User: The target is a DUF4174 domain-containing protein from Planctomycetota.

Target sequence: MLTSLTLLLLMDPSVGVQSQQVAANLPTHFTSYTLAYREAQRSKKPLLVVLNPGEESSEVPVHLEDVRKTQQRRKLLERFVVVEIDTSTSHGQTVHKLFENKPLPHVAVIEREQQWQVFRTSRKLQGEDWNKILQTFQNGDRTASLNLDVQLQCPT

Starting minibinder: GLRERHRELRERMRRPRSPEVRALYSRFERLYRRAMAEDPSGKNPSYEVVAAAVELADALRAEEAAQ

This is the structural model for those sequences.
Amino acid sequence: MLTSLTLLLLMDPSVGVQSQQVAANLPTHFTSYTLAYREAQRSKKPLLVVLNPGEESSEVPVHLEDVRKTQQRRKLLERFVVVEIDTSTSHGQTVHKLFENKPLPHVAVIEREQQWQVFRTSRKLQGEDWNKILQTFQNGDRTASLNLDVQLQCPT
Amino acid sequence: GLRERHRELRERMRRPRSPEVRALYSRFERLYRRAMAEDPSGKNPSYEVVAAAVELADALRAEEAAQ
Repeated sequence: MLTSLTLLLLMDPSVGVQSQQVAANLPTHFTSYTLAYREAQRSKKPLLVVLNPGEESSEVPVHLEDVRKTQQRRKLLERFVVVEIDTSTSHGQTVHKLFENKPLPHVAVIEREQQWQVFRTSRKLQGEDWNKILQTFQNGDRTASLNLDVQLQCPT
Repeated sequence: GLRERHRELRERMRRPRSPEVRALYSRFERLYRRAMAEDPSGKNPSYEVVAAAVELADALRAEEAAQ
């Protein structure tokens, strides 16, 4: 009953969302929030959550392959468990609701103890923004905060 | 918010459910109560309770689809 999602991690087509071992795939890249959460909790890594619109939407998704284009960002991404959620799926709709149905695409970072969301945004992100996000949160510290160009979700 | 998600999941538990789904609900309920005690507004939930809610919702959906 509890093993239904393992198949996605073992079958890696060359597509960036599910592709393996080439440019688009990292060992910690998930499409199931439940599996990503378990891995982030086990490994004590921050969780990078990317909520994307479905293929039929006019909204432009975050393309993780573009985030991975520089060696610096690829190295930084190794410090995270990454989950990409297709919000057009039933699972994705559930996750989106729990992230308050923020405008898509939506990006969030959960600290390494999986208790606090330390960052979230629906703004369009450029490569420089990604550098700042990944650098700021790579250690998964609960007290990390981001620079001026990206808005923090106020937790109080 | 989290309170609304709790209400939705609680409503779906009114039908008979498998032992596995009931166990997931019991864990979610405990984590929910703890989260609400820590922050009664429900605006900044522990992401432990968020993960429990996702797992329960997926299990409910799978069970309902089998009917």

Expert: All structures and binding effects discussed here are computational predictions, with no experimental measurement behind them.

User: What does A57N do in the binder's third helix?

Expert: This variant is expected to be a much weaker binder, so the starting design remains the incumbent. Ala57 only grazes the target's Thr94, whereas Asn57 packs against it and forms a hydrogen bond. Meanwhile, the binder's Arg61 loses its own hydrogen bond to Thr94. That exchange does not obviously explain so large a penalty, though asparagine's poor helix propensity may contribute.

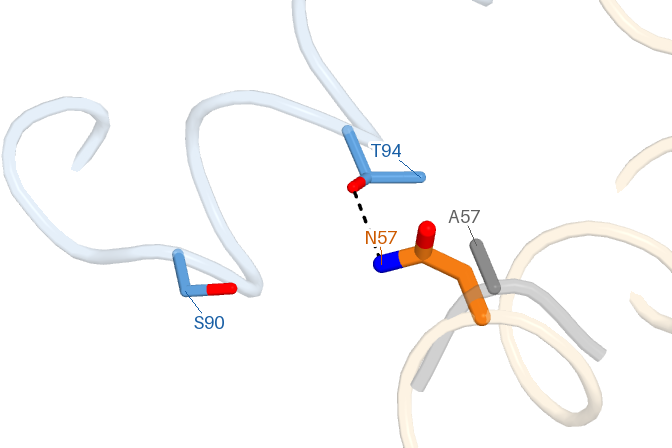
A57N beside the target's Ser90 and Thr94, with the old side chain gray, the new one orange and target residues blue. These views use one predicted model apiece and draw its polar contacts as dashes; the discussion ignores those that don't recur across predictions.

User: What about S46L, in the loop before that helix?

Expert: The mutation is predicted to be deleterious and is dropped. Ser46 hydrogen-bonds to the target's Gln115, while leucine can only pack against it. The binder's Asn44 gains a contact with the target's Trp116, but this apparently does not make up for losing a polar partner for the glutamine.

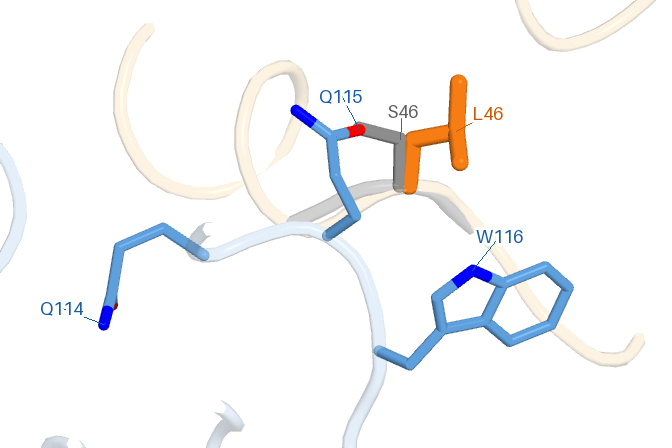
S46L with the target's Gln114, Gln115 and Trp116.

User: And N44L, in the same loop?

Expert: It is predicted to be neutral, and the incumbent stays. Neither Asn44 nor Leu44 makes a lasting contact with the target, which probably explains why swapping a polar side chain for a hydrophobic one matters so little.

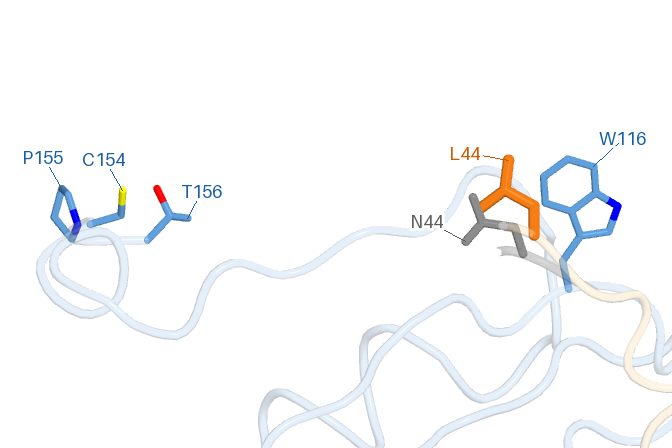
N44L with the target's Trp116, Cys154, Pro155 and Thr156.

User: How does A51S fare in the third helix?

Expert: A much weaker binder is expected, so Ala51 is retained. Both alanine and serine pack against the target's Tyr37, and the contacts alone do not explain the difference. Possibly the hydroxyl is shielded from water without finding a hydrogen-bond partner, a cost that alanine's methyl group avoids.

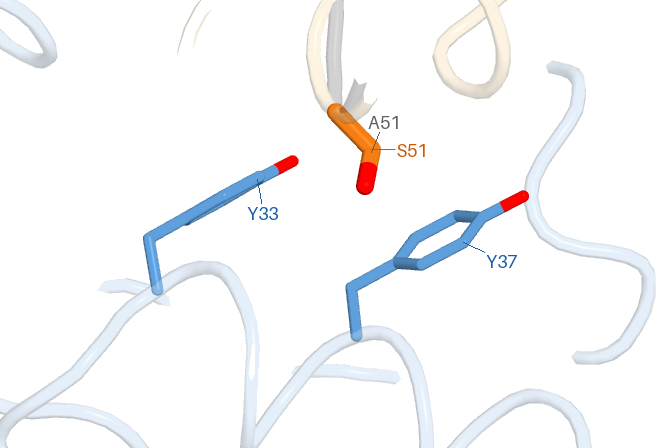
A51S with the target's Tyr33 and Tyr37.

User: What happens with Y47K, near the start of that helix?

Expert: It is predicted to be strongly deleterious and is discarded. Tyr47 packs against the target's Phe99, Ile110, Gln115 and Gln117, hydrogen-bonds to Gln117, and makes a backbone-to-backbone hydrogen bond with Gln115. With lysine, the binder cannot be placed reliably on the target. A flexible, charged chain is probably a poor substitute for a ring in this partly hydrophobic site.

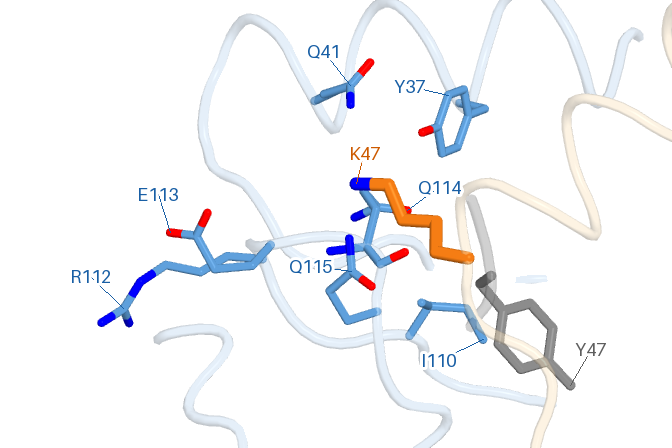
Y47K laid onto the earlier design's pose, with the target's Tyr37, Gln41, Ile110 and Arg112 through Gln115.

User: What does A51L do?

Expert: This variant is expected to be a far weaker binder, and the incumbent stands. Where Ala51 rests against the target's Tyr37, leucine leaves the complex without a dependable arrangement. Leucine is nonpolar and comfortable in helices, so its bulk is the likely problem.

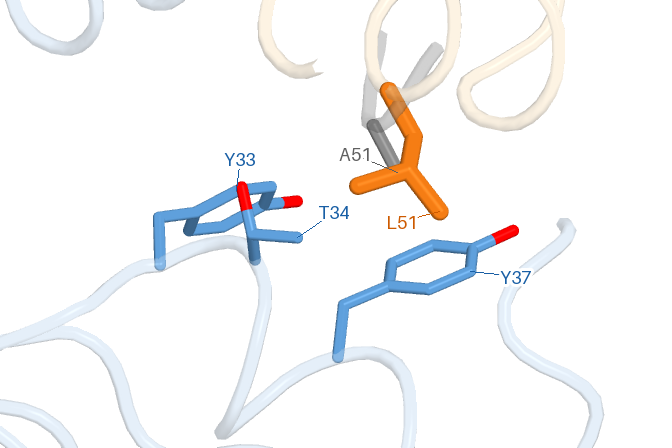
A51L with the target's Tyr33, Thr34 and Tyr37.

User: How about R61E, toward the end of the third helix?

Expert: The charge reversal is predicted to be neutral and is not adopted. Arg61 packs on the target's Ser90 and hydrogen-bonds to Thr94, while Glu61 only brushes Ser90. These arginine contacts therefore seem dispensable, which also makes the lost hydrogen bond an unlikely explanation for the A57N result.

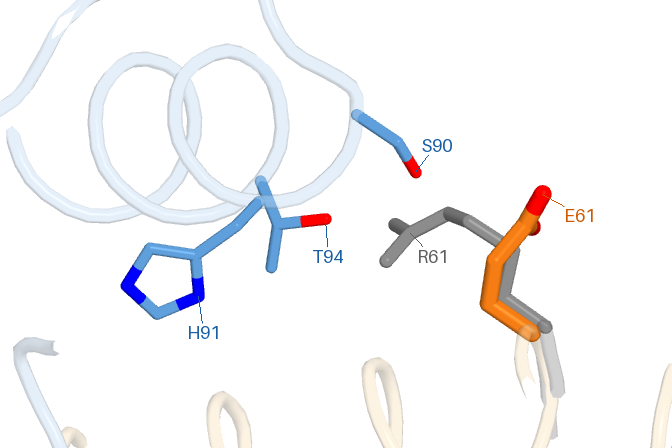
R61E with the target's Ser90, His91 and Thr94.

User: And E48D, early in the same helix?

Expert: This variant is expected to be a stronger binder and becomes the incumbent. Glu48 makes a backbone-to-backbone hydrogen bond with the target's Gln114 and another hydrogen bond to Gln115. Asp48 keeps only the first, so the contacts do not account for the gain. The shorter acid may simply sit better at the start of the helix, where aspartate is often favorable.

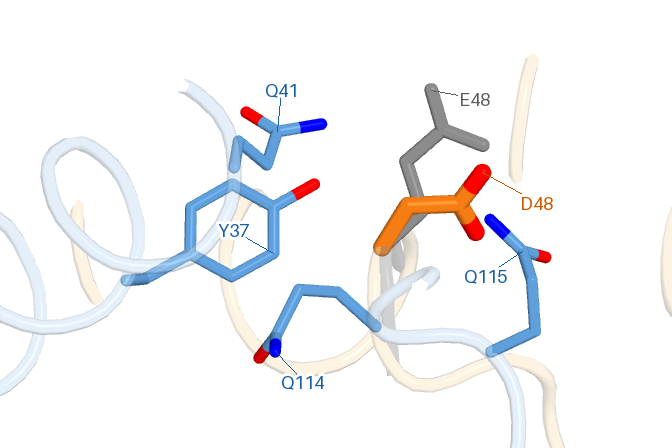
E48D with the target's Tyr37, Gln41, Gln114 and Gln115.

User: With Asp48 in place, what does A53P do?

Expert: The mutation is predicted to be severely deleterious and is rejected. Ala53 packs against the target's Leu98, but the proline variant has no trustworthy binding geometry. Proline lacks the backbone NH needed within a helix, so it probably distorts the one that carries most of the interface.

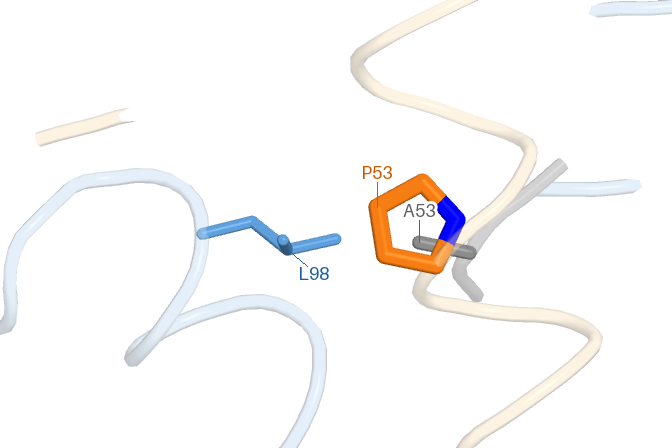
A53P with the target's Leu98.

User: What about A51R?

Expert: A far weaker binder is expected, so the incumbent is unchanged. Alanine's contact with the target's Tyr37 gives way to a complex that cannot be modelled with confidence. Taken with serine and leucine, this suggests that position 51 needs a side chain that is both small and nonpolar.

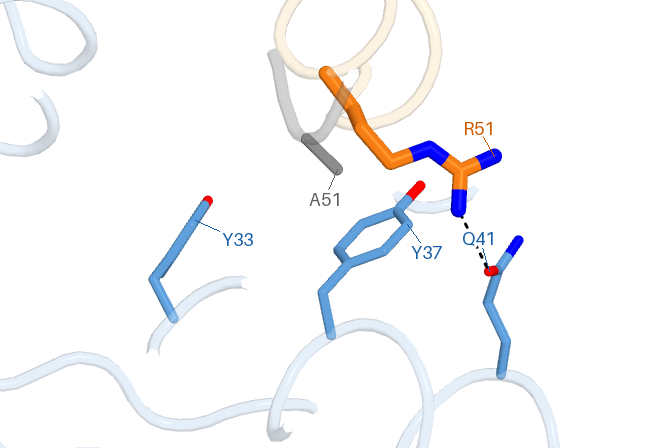
A51R with the target's Tyr33, Tyr37 and Gln41.

User: How does R5V, in the binder's first helix, compare?

Expert: It is predicted to be beneficial and joins Asp48 in the new incumbent. In the preceding incumbent, Arg5 packs only on the target's Leu98, whereas Val5 packs on both Lys97 and Leu98. The binder also gains a backbone-to-backbone hydrogen bond from Gly1 and a salt bridge from Glu8, both to Lys97. Removing a long, positive side chain plausibly lets this helix settle beside the lysine.

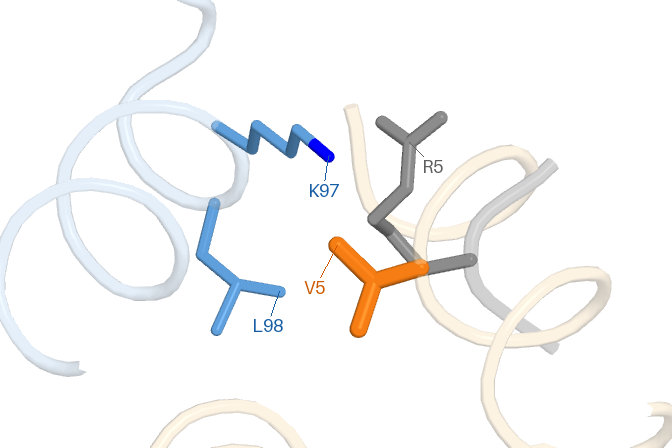
R5V with the target's Lys97 and Leu98.

User: What does Y47H do on that background?

Expert: The variant is expected to be a stronger binder and takes over as the incumbent. His47 preserves tyrosine's packing on the target's Phe99, Ile110 and Gln115, along with the backbone bond to Gln115. It gives up the Gln117 contacts and hydrogen-bonds to the target's Tyr33 instead. The binder's Ser46 also shifts its hydrogen bond from Gln115 to the backbone of Gln114. Unlike lysine, histidine keeps a flat ring here, and its ring nitrogens may offer better-placed hydrogen bonding than tyrosine's hydroxyl.

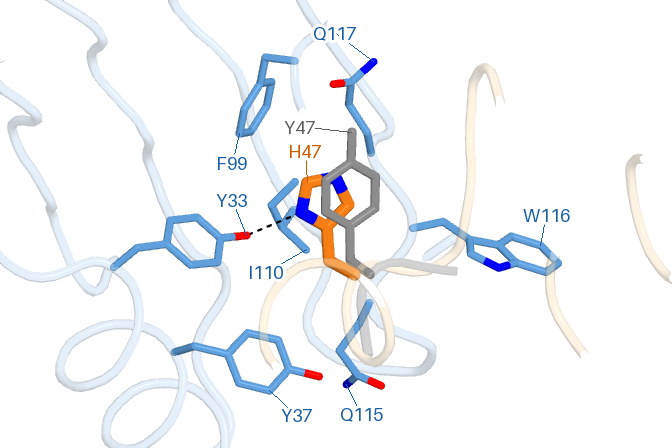
Y47H with the target's Tyr33, Tyr37, Phe99, Ile110, Gln115, Trp116 and Gln117.

User: What does R61E do in this incumbent?

Expert: Again it is predicted to be neutral, and Arg61 stays. Glu61 packs on the target's Ser90, as arginine does, but lacks the hydrogen bond to Thr94. On both backgrounds, the sign of the charge appears unimportant.

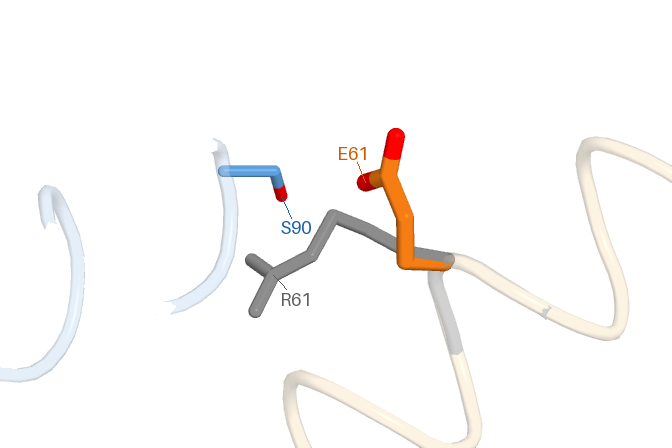
R61E with the target's Ser90, the old binder laid onto the new pose.

User: And L2Y, at the start of the first helix?

Expert: A weaker binder is expected, so Leu2 is kept. Leucine and tyrosine each make only glancing contact with the target's Leu98. The larger ring adds no evident interaction, and the contacts leave the decline unexplained.

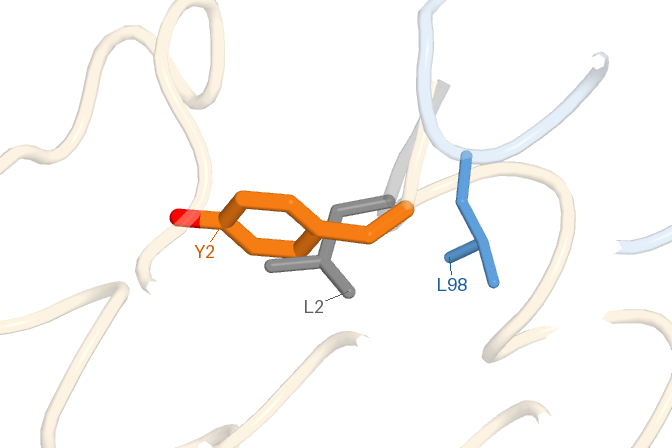
L2Y with the target's Leu98, the old binder laid onto the new pose.

User: How does A53V fare?

Expert: It is predicted to be deleterious, though less so than proline was, and is not carried forward. Val53 packs on the target's Leu98 just as Ala53 does. Valine branches close to the backbone and suits helices less well, so both substitutions may reflect a need for an undisturbed helix here.

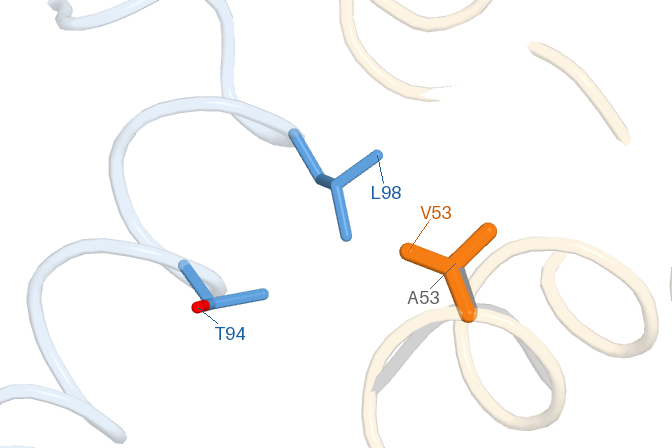
A53V with the target's Thr94 and Leu98.

User: What about V50I, one turn earlier?

Expert: The mutation is predicted to be neutral, leaving the incumbent in place. Val50 and Ile50 both pack against the target's Tyr33 and Leu98. This hydrophobic spot seems to accommodate an extra carbon without rewarding it.

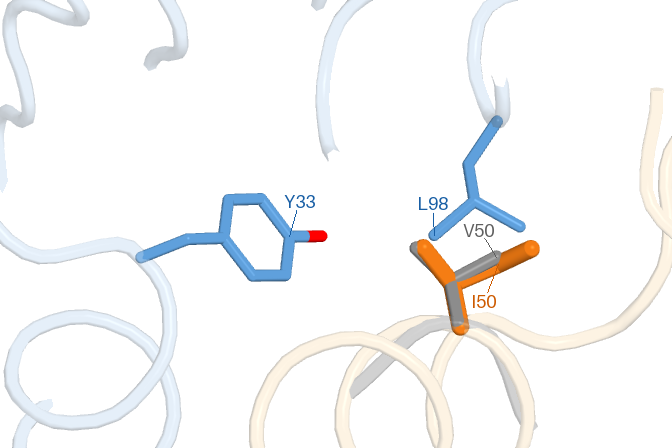
V50I with the target's Tyr33 and Leu98.

User: And R61H?

Expert: It is expected to bind about as well as the incumbent and is not adopted. His61 keeps the packing on the target's Ser90 and hydrogen-bonds to that residue instead of Thr94. As with glutamate, this edge of the interface appears tolerant.

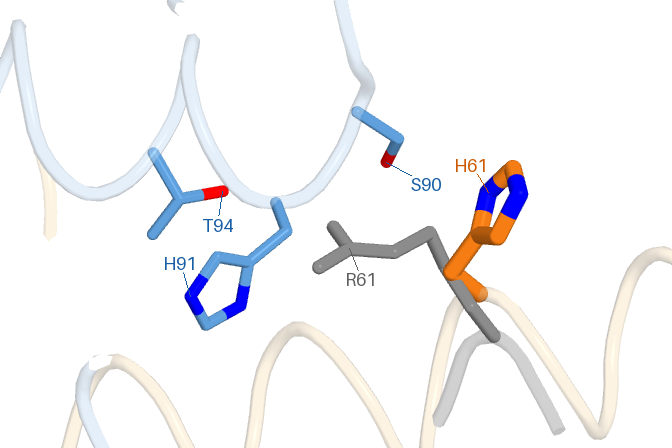
R61H with the target's Ser90, His91 and Thr94.

User: Which design is best overall?

Expert: The R5V/Y47H/E48D variant is expected to be a much stronger binder than the starting design, and its interface is predicted with confidence.

Its sequence: GLREVHRELRERMRRPRSPEVRALYSRFERLYRRAMAEDPSGKNPSHDVVAAAVELADALRAEEAAQ

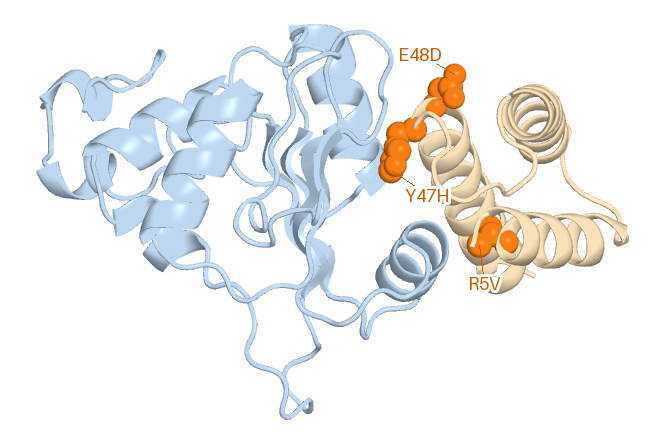
The whole final complex, with the target pale blue, the binder pale orange and side chains that differ from the start as orange spheres.

User: What does this target want from a binder?

Expert: The predictions favor an intact helix with compact, nonpolar side chains facing the target. The binder's Val50, Ala53 and Val54 cover the target's Tyr33, Val95 and Leu98, while Ala51 meets Tyr37 and Ala57 meets Thr94. Alongside them, the binder's Glu55 forms a salt bridge with Arg38 and its Asp58 hydrogen-bonds to His91, although no variant tests these two positions or Val54.

At the start of that helix, the predictions favor a ring at 47, preferably histidine, to pack on the target's Phe99 and Ile110 and hydrogen-bond to Tyr33. Serine at 46 and aspartate at 48 are preferred beside the target's Gln114 and Gln115. In the first helix, valine at 5 suits the target's Lys97 and Leu98, with the binder's Glu8 pairing with the lysine.

Positions 44 and 61 tolerate the changes tried, and 50 accepts isoleucine. The predictions argue against bulk or polarity at 51, proline or valine at 53, asparagine at 57, lysine at 47, leucine at 46 and tyrosine at 2.